# Side-chain swaps in a minibinder against a DUF2249 protein

The surface this minibinder covers is mostly helical, with leucine and isoleucine side chains lying among histidines and a few charged groups. It belongs to a DUF2249 domain-containing protein from Burkholderiales, and the sequence here may be just one domain of it.

Target: MKQTVPSIQLDLRMLAPRERHPLIFSAFGELDIGQRLELISDHDPHLLRSHFQIERPGQFAWDDVERGPHTWRVAITKVAAAADTIASAGYCCGGGCGGGA

Starting binder, 94 residues: SREMYEYHARFMRAFIRLFRAGKLTVQQAADATHFGYRYFMDFVRDEGAKLDPEKVRRVTERYQALLAALRRPNPDPEEILRRAQELIEAAEAN

Predicted complex (target, then binder):
Amino acid sequence: MKQTVPSIQLDLRMLAPRERHPLIFSAFGELDIGQRLELISDHDPHLLRSHFQIERPGQFAWDDVERGPHTWRVAITKVAAAADTIASAGYCCGGGCGGGA
Amino acid sequence: SREMYEYHARFMRAFIRLFRAGKLTVQQAADATHFGYRYFMDFVRDEGAKLDPEKVRRVTERYQALLAALRRPNPDPEEILRRAQELIEAAEAN
């Protein structure tokens, strides 16, 4: 399969640190399965990758498109949508048990 | 503000649940905790004048203790879970 074009691109250097988490996860939530979120950073976002494992277990694929040393670019592809509640067992990810959407 | 402390408590609850279920390696847990610590420290830098310095110190120390537990040469899962729970309590304390 040819590489998909990113549906959303975020330059994390342009965001206040507190805004990064909400915008990253809001953008990821808007993706259809198979679409990609591309992040651009001035540091290795491997810590964010592990954070994604806790927030969206089983829902994403992570590709390091560029690995510094000055610019880091990663692509996060949505590979499943509703499986987070199955993988997390015992609570609703995304803030609400009844939220459906 | 208080929303950030609530976030860190929820994040650590998810951490504990996945760690107990065997869904996180120690390396993944350490990386995720380091991310949470950096996110918290950035929040402190941005909001510093508005924050209770005693609560900031307490949460910082609990993050550091959890990171230390995760990075020991022979990590102890019970210690890791205890430090994560202590972090939740620090974030939720008034």

The binder's first helix meets the target's His21, His51 and Ile54. Its second runs from the target's Ile54 and Ser50, past Leu47, to Arg18.

All structures and binding changes here come from computation rather than measurement. Each candidate is built from, and compared with, the baseline: the best design so far.

## D31Y and A32H

Two neighbors in the binder's second helix become larger: Asp31, which rests against the target's Leu47, and Ala32, which meets its Ser50 and Ile54. Predicted affinity falls sharply. The candidate has no reliable docked position, so its contacts are unknown. Crowding is plausible, but either swap could be responsible.

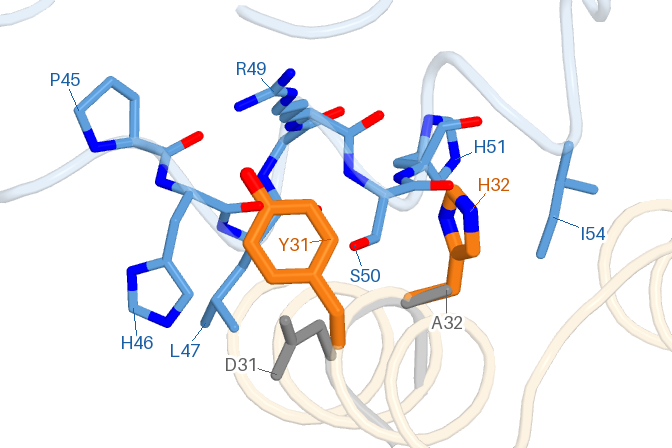
A32H and D31Y laid onto the baseline pose near target Leu47, Ser50 and Ile54, with old side chains gray, new ones orange and target residues blue. Only one of the repeated predictions is pictured each time, with dashes for its possible hydrogen bonds; the text goes by what most predictions agree on, which may be fewer bonds.

## D31Y

This time the binder's Asp31, beside target Leu47, becomes tyrosine on its own. Computed binding goes down steeply, again without a dependable model of the complex. This swap is therefore damaging by itself, perhaps because the site has little room for a ring.

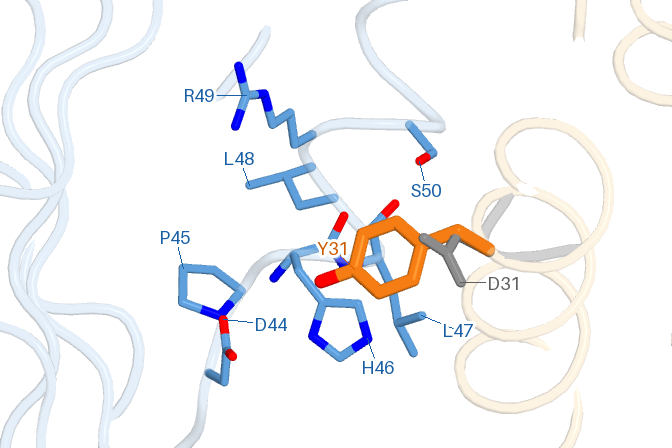
D31Y overlaid on the baseline pose, with target His46, Leu47 and Ser50.

## F15V

Phe15, in the binder's first helix, leans on target Ile54. Replacing it with valine is predicted to diminish binding greatly, and the binder's placement becomes uncertain. Valine is also hydrophobic, but is probably too short to fill the space the ring leaves.

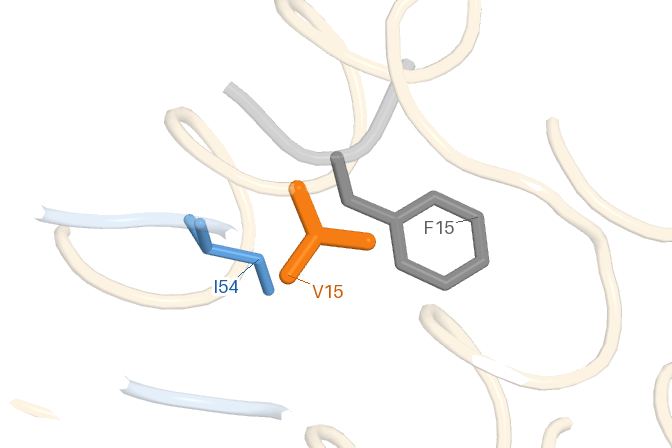
F15V beside target Ile54.

## F35H and Y39F

The binder's Phe35 lies against target Leu47, Leu48 and His51. Binder Tyr39 touches target Arg18 and His21, and hydrogen-bonds to that arginine's backbone. With histidine at 35 and phenylalanine at 39, predicted binding is reduced. No trustworthy pose emerges, so the cost could lie in the smaller, more polar ring at 35, the missing hydroxyl at 39, or both.

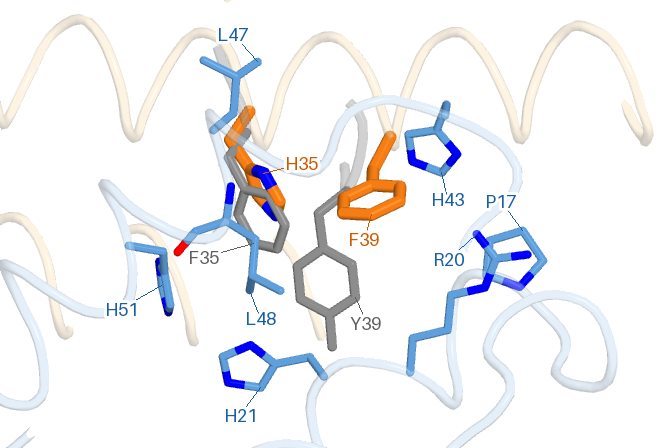
F35H and Y39F among target His21, Leu47, Leu48 and His51.

## A32T and Y39T

Threonine replaces both the binder's Ala32, next to target Ser50 and Ile54, and its Tyr39, next to target Arg18 and His21. The result is a large fall in predicted affinity, with the docking left unresolved. A branched side chain may crowd position 32 while reaching too little of the target from 39, though the effects cannot be separated.

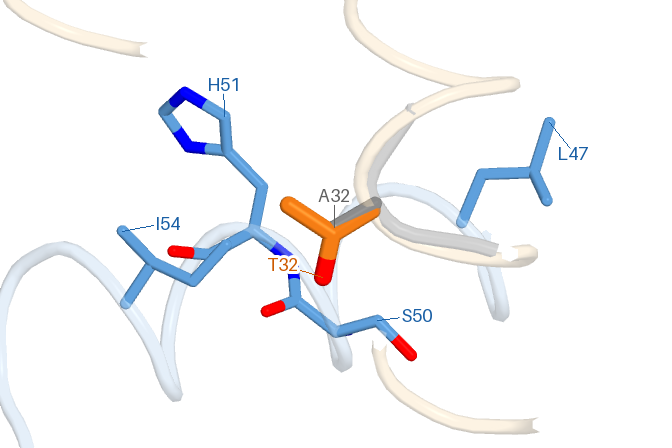
A32T placed on the baseline pose, near target Ser50, His51 and Ile54.

## Y7F

Tyr7, in the binder's first helix, rests on target His21 and hydrogen-bonds to it and to target His51. Phenylalanine keeps the ring and omits the hydroxyl. Predicted binding is much reduced, and the binder cannot be placed with confidence. Since only the hydroxyl differs, its bonds to the histidines probably help anchor the interface.

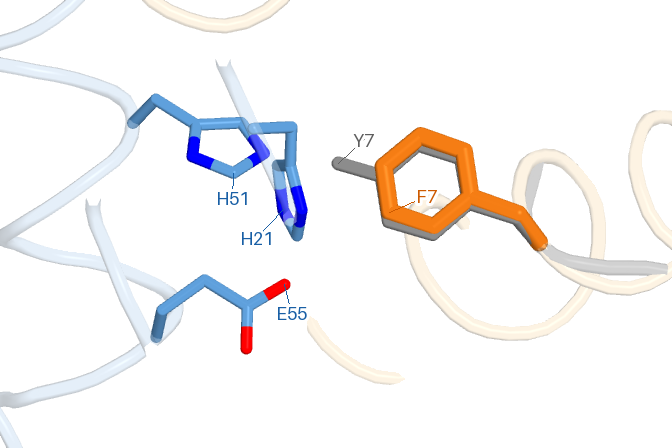
Y7F superimposed on the baseline pose, with target His21, His51 and Glu55.

## F35Y

The binder's Phe35, seated against target Leu47, Leu48 and His51, gains a hydroxyl. Predicted affinity rises sharply, and this candidate becomes the baseline.

Tyr35 keeps the old contacts and now also touches and hydrogen-bonds to target His21. Elsewhere, binder Glu47 loses its salt bridge to target Arg18. Tyrosine seems to suit this mixed surface, covering the leucines with its ring while offering the histidine a polar partner.

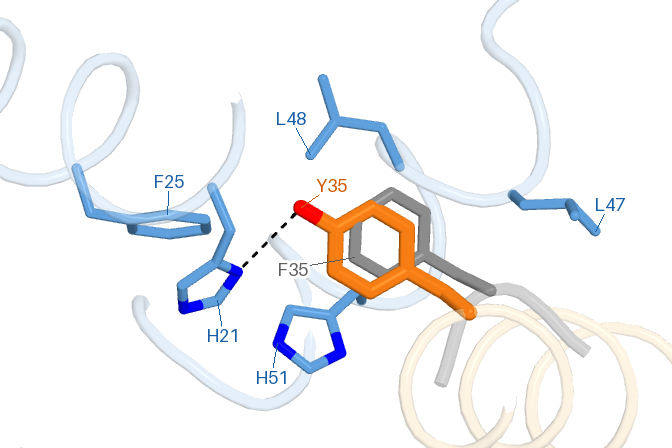
F35Y with target His21, Phe25, Leu47, Leu48 and His51.

## Y7Q

In the new baseline, binder Tyr7 hydrogen-bonds to target His21, His51 and Glu55, and lies against His21 and Glu55. When it becomes glutamine, computed binding goes down. Gln7 retains only the bond to His21, although binder Phe11 picks up contact with Glu55. A flexible amide apparently cannot match a hydroxyl held out on a rigid ring.

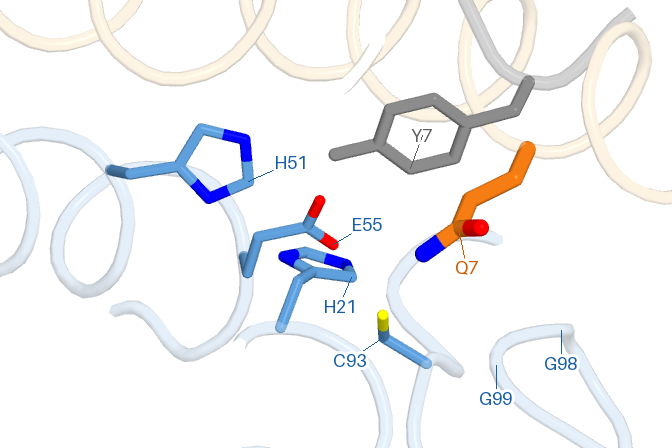
Y7Q near target His21, His51 and Glu55.

## D46E

The binder's Asp46 touches target Arg18 and forms a salt bridge with it. Lengthening it to glutamate leaves predicted binding essentially unchanged. Glu46 makes the same contacts, suggesting that the flexible arginine accommodates either acid. The baseline keeps aspartate.

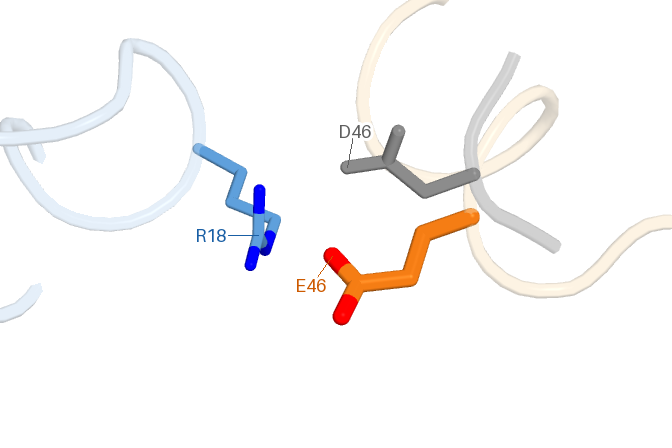
D46E next to target Arg18.

## H34I

Isoleucine replaces His34, a residue of the binder's second helix that sits against target Leu47. The swap is predicted to boost binding and joins Tyr35 in the baseline. Ile34 touches the same leucine, so the likely gain is in the quality of the contact: a hydrocarbon side chain matches leucine better than a polar ring does.

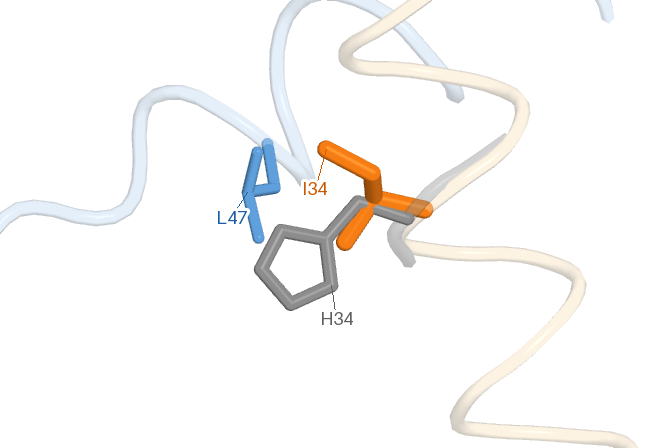
H34I beside target Leu47.

## F11N and Y35L

Binder Phe11, which contacts target His51 and Ile54, becomes asparagine. Binder Tyr35, which bonds to target His21 and covers Leu47, Leu48 and His51, becomes leucine. Predicted affinity falls a long way, and no clear binding arrangement remains. Removing both rings and the hydroxyl plausibly hollows out the interface, but each swap's share is unknown.

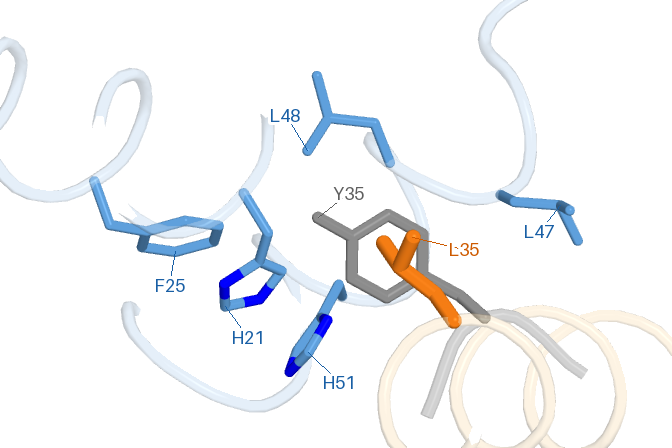
Y35L amid target His21, Leu47, Leu48 and His51.

## Q28Y and A32H

The binder's Gln28 only grazes target Ser50, while its Ala32 sits against target Ser50 and Ile54. With tyrosine and histidine in their respective places, computed binding drops heavily and the pose is unreliable. Every candidate enlarging Ala32 has fared badly, which hints at a tight space, although each also carries another swap.

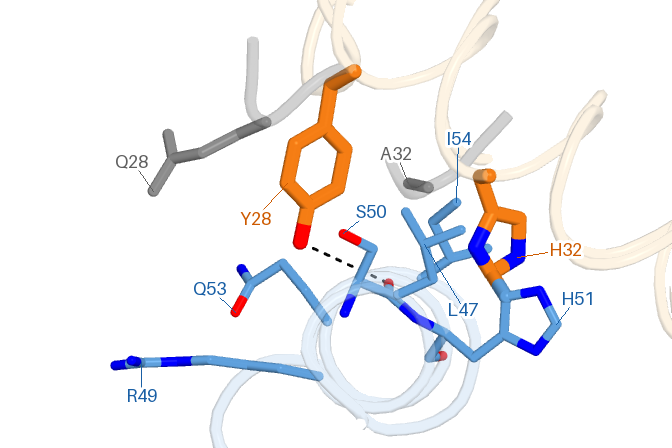
Q28Y and A32H near target Ser50, Gln53 and Ile54.

## Y39W

Binder Tyr39, now lying on target His21 and Pro22, becomes tryptophan. This is predicted to diminish binding substantially. Trp39 touches the same residues, so the contacts do not explain the loss.

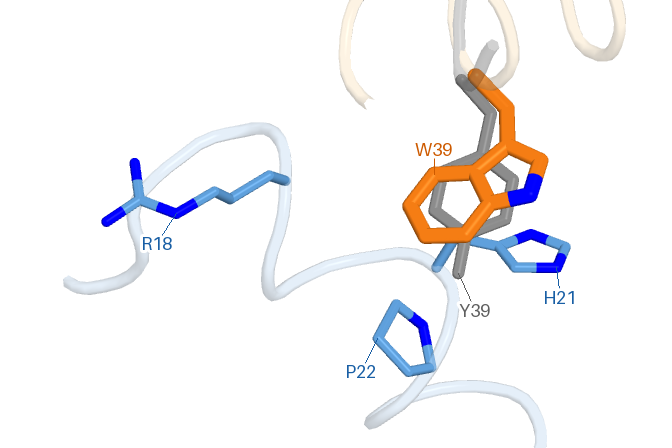
Y39W with target Arg18, His21 and Pro22.

## F11I and R38N

Isoleucine replaces binder Phe11, which meets target His51 and Ile54, and asparagine replaces binder Arg38, which just brushes target Leu47. Predicted binding is improved, and both swaps enter the baseline.

The binder shifts on the target. Ile11 contacts target His51 and Glu55, while Asn38 remains at the fringe of Leu47. A smaller side chain at 11 may let the helices settle more comfortably, but removing the long, charged arginine could also matter, and neither swap is tested alone.

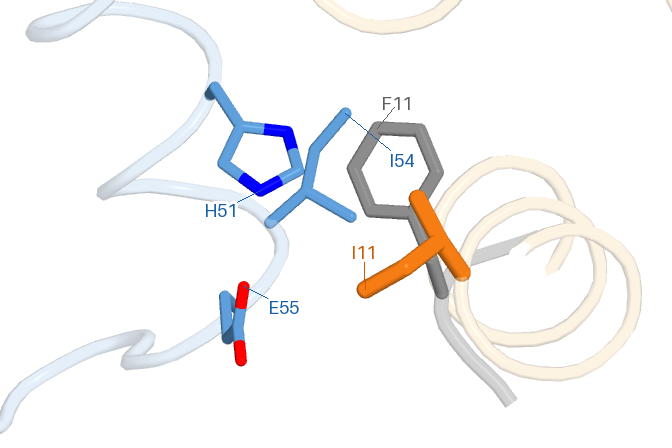
F11I with target His51, Ile54 and Glu55.

## K23E

Lys23, in a binder loop, makes glancing contact with the target's terminal Ala101. Glutamate reverses its charge, and predicted affinity holds about level. Glu23 has no consistent partner on the target, as might be expected at a peripheral position. The baseline retains lysine.

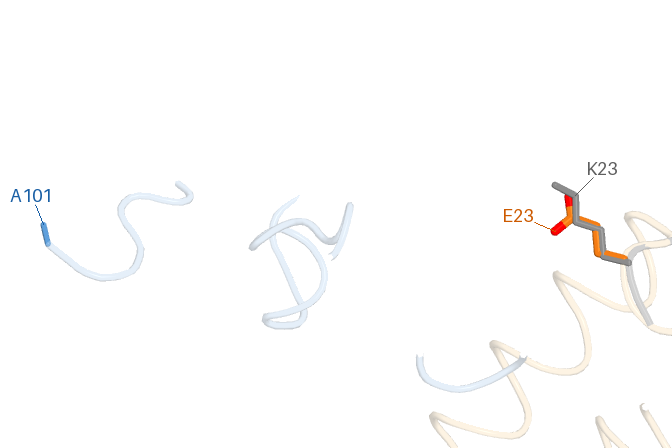
K23E and target Ala101.

## L18I and Y39K

The binder's Leu18, against target Ile54 and Pro57, becomes isoleucine, and its Tyr39, against target His21, becomes lysine. Computed binding goes down by a wide margin.

The binder moves, leaving Ile18 skimming target Leu23 and Ser26 and Lys39 without a steady contact. Binder Tyr7 and Ile11 no longer rest on target Glu55, nor binder Tyr35 on target His21. Either swap, or both, may unseat the wider interface.

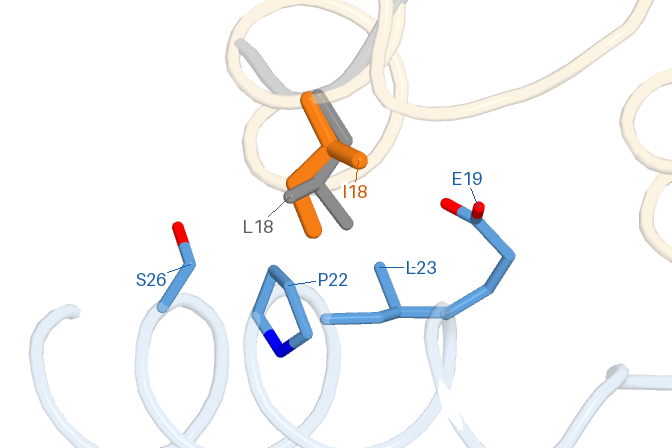
L18I near target Leu23 and Ser26, with the old binder laid onto the new pose.

## I11L and D31H

Binder Ile11, touching target His51 and Glu55, becomes leucine, while binder Asp31, touching target Leu47, becomes histidine. Predicted binding is greatly reduced. In a shifted pose, Leu11 meets target His51 and Ile54, and His31 meets target His46 and Leu47. A ring at 31 may be unwelcome, as D31Y suggests, but the new shape at 11 could contribute.

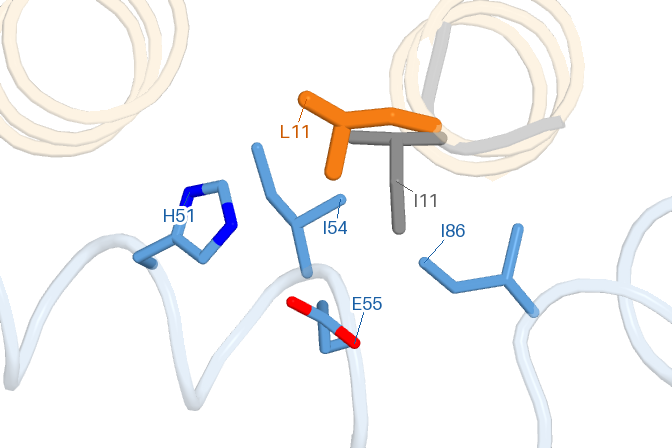
I11L near target His51, Ile54 and Glu55, with the old binder overlaid on the new pose.

## I34L

The binder's Ile34, against target Leu47, becomes its isomer leucine. Predicted binding stays about the same, so isoleucine remains. Although the pose shifts, Leu34 still touches Leu47, suggesting that hydrophobic character matters more here than exact branching.

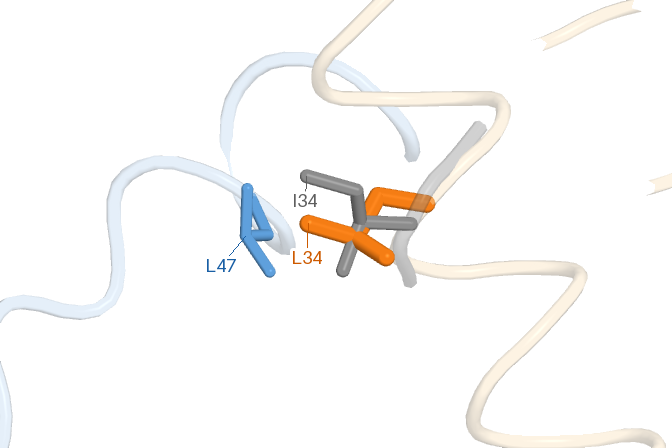
I34L beside target Leu47.

## The resulting design

The best design overall is the candidate that adds F11I and R38N to F35Y and H34I. Its predicted binding is far stronger than the starting binder's, and its interface is modelled with confidence.

Final binder: SREMYEYHARIMRAFIRLFRAGKLTVQQAADATIYGYNYFMDFVRDEGAKLDPEKVRRVTERYQALLAALRRPNPDPEEILRRAQELIEAAEAN

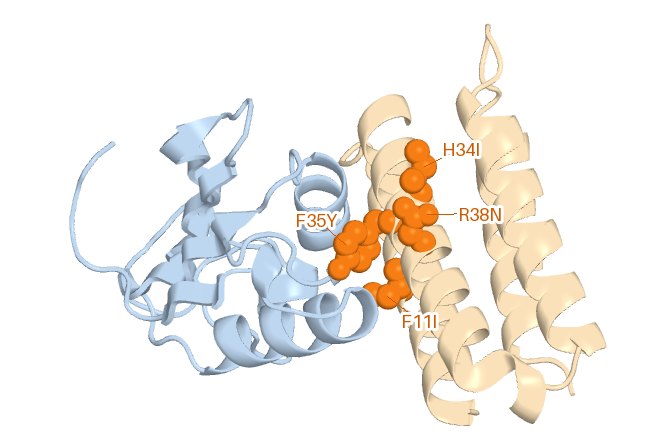
The whole final complex, with the target pale blue, the binder pale orange and side chains that differ from the start as orange spheres.

## What this target wants from a binder

The predictions favor tyrosines at binder positions 7 and 35, where rings provide packing and hydroxyls provide hydrogen bonds. Both engage target His21. Tyr7 also bonds to target His51 and Glu55, while Tyr35 covers target Leu47, Leu48 and His51.

Around them, the models favor hydrophobic side chains: isoleucine or leucine at binder position 34 against target Leu47, and phenylalanine at 15 against target Ile54, where binder Leu18, Leu24 and Ala32 also gather. Isoleucine at 11 is favored together with asparagine at 38. Toward the other end, the preference is for tyrosine at 39 against target His21, with either acid at 46 pairing with target Arg18.

The predictions argue against removing the hydroxyl at binder position 7, shrinking 15 to valine, or placing tyrosine at 31 or tryptophan at 39. Keeping position 32 small also looks prudent, though that evidence comes only from paired swaps.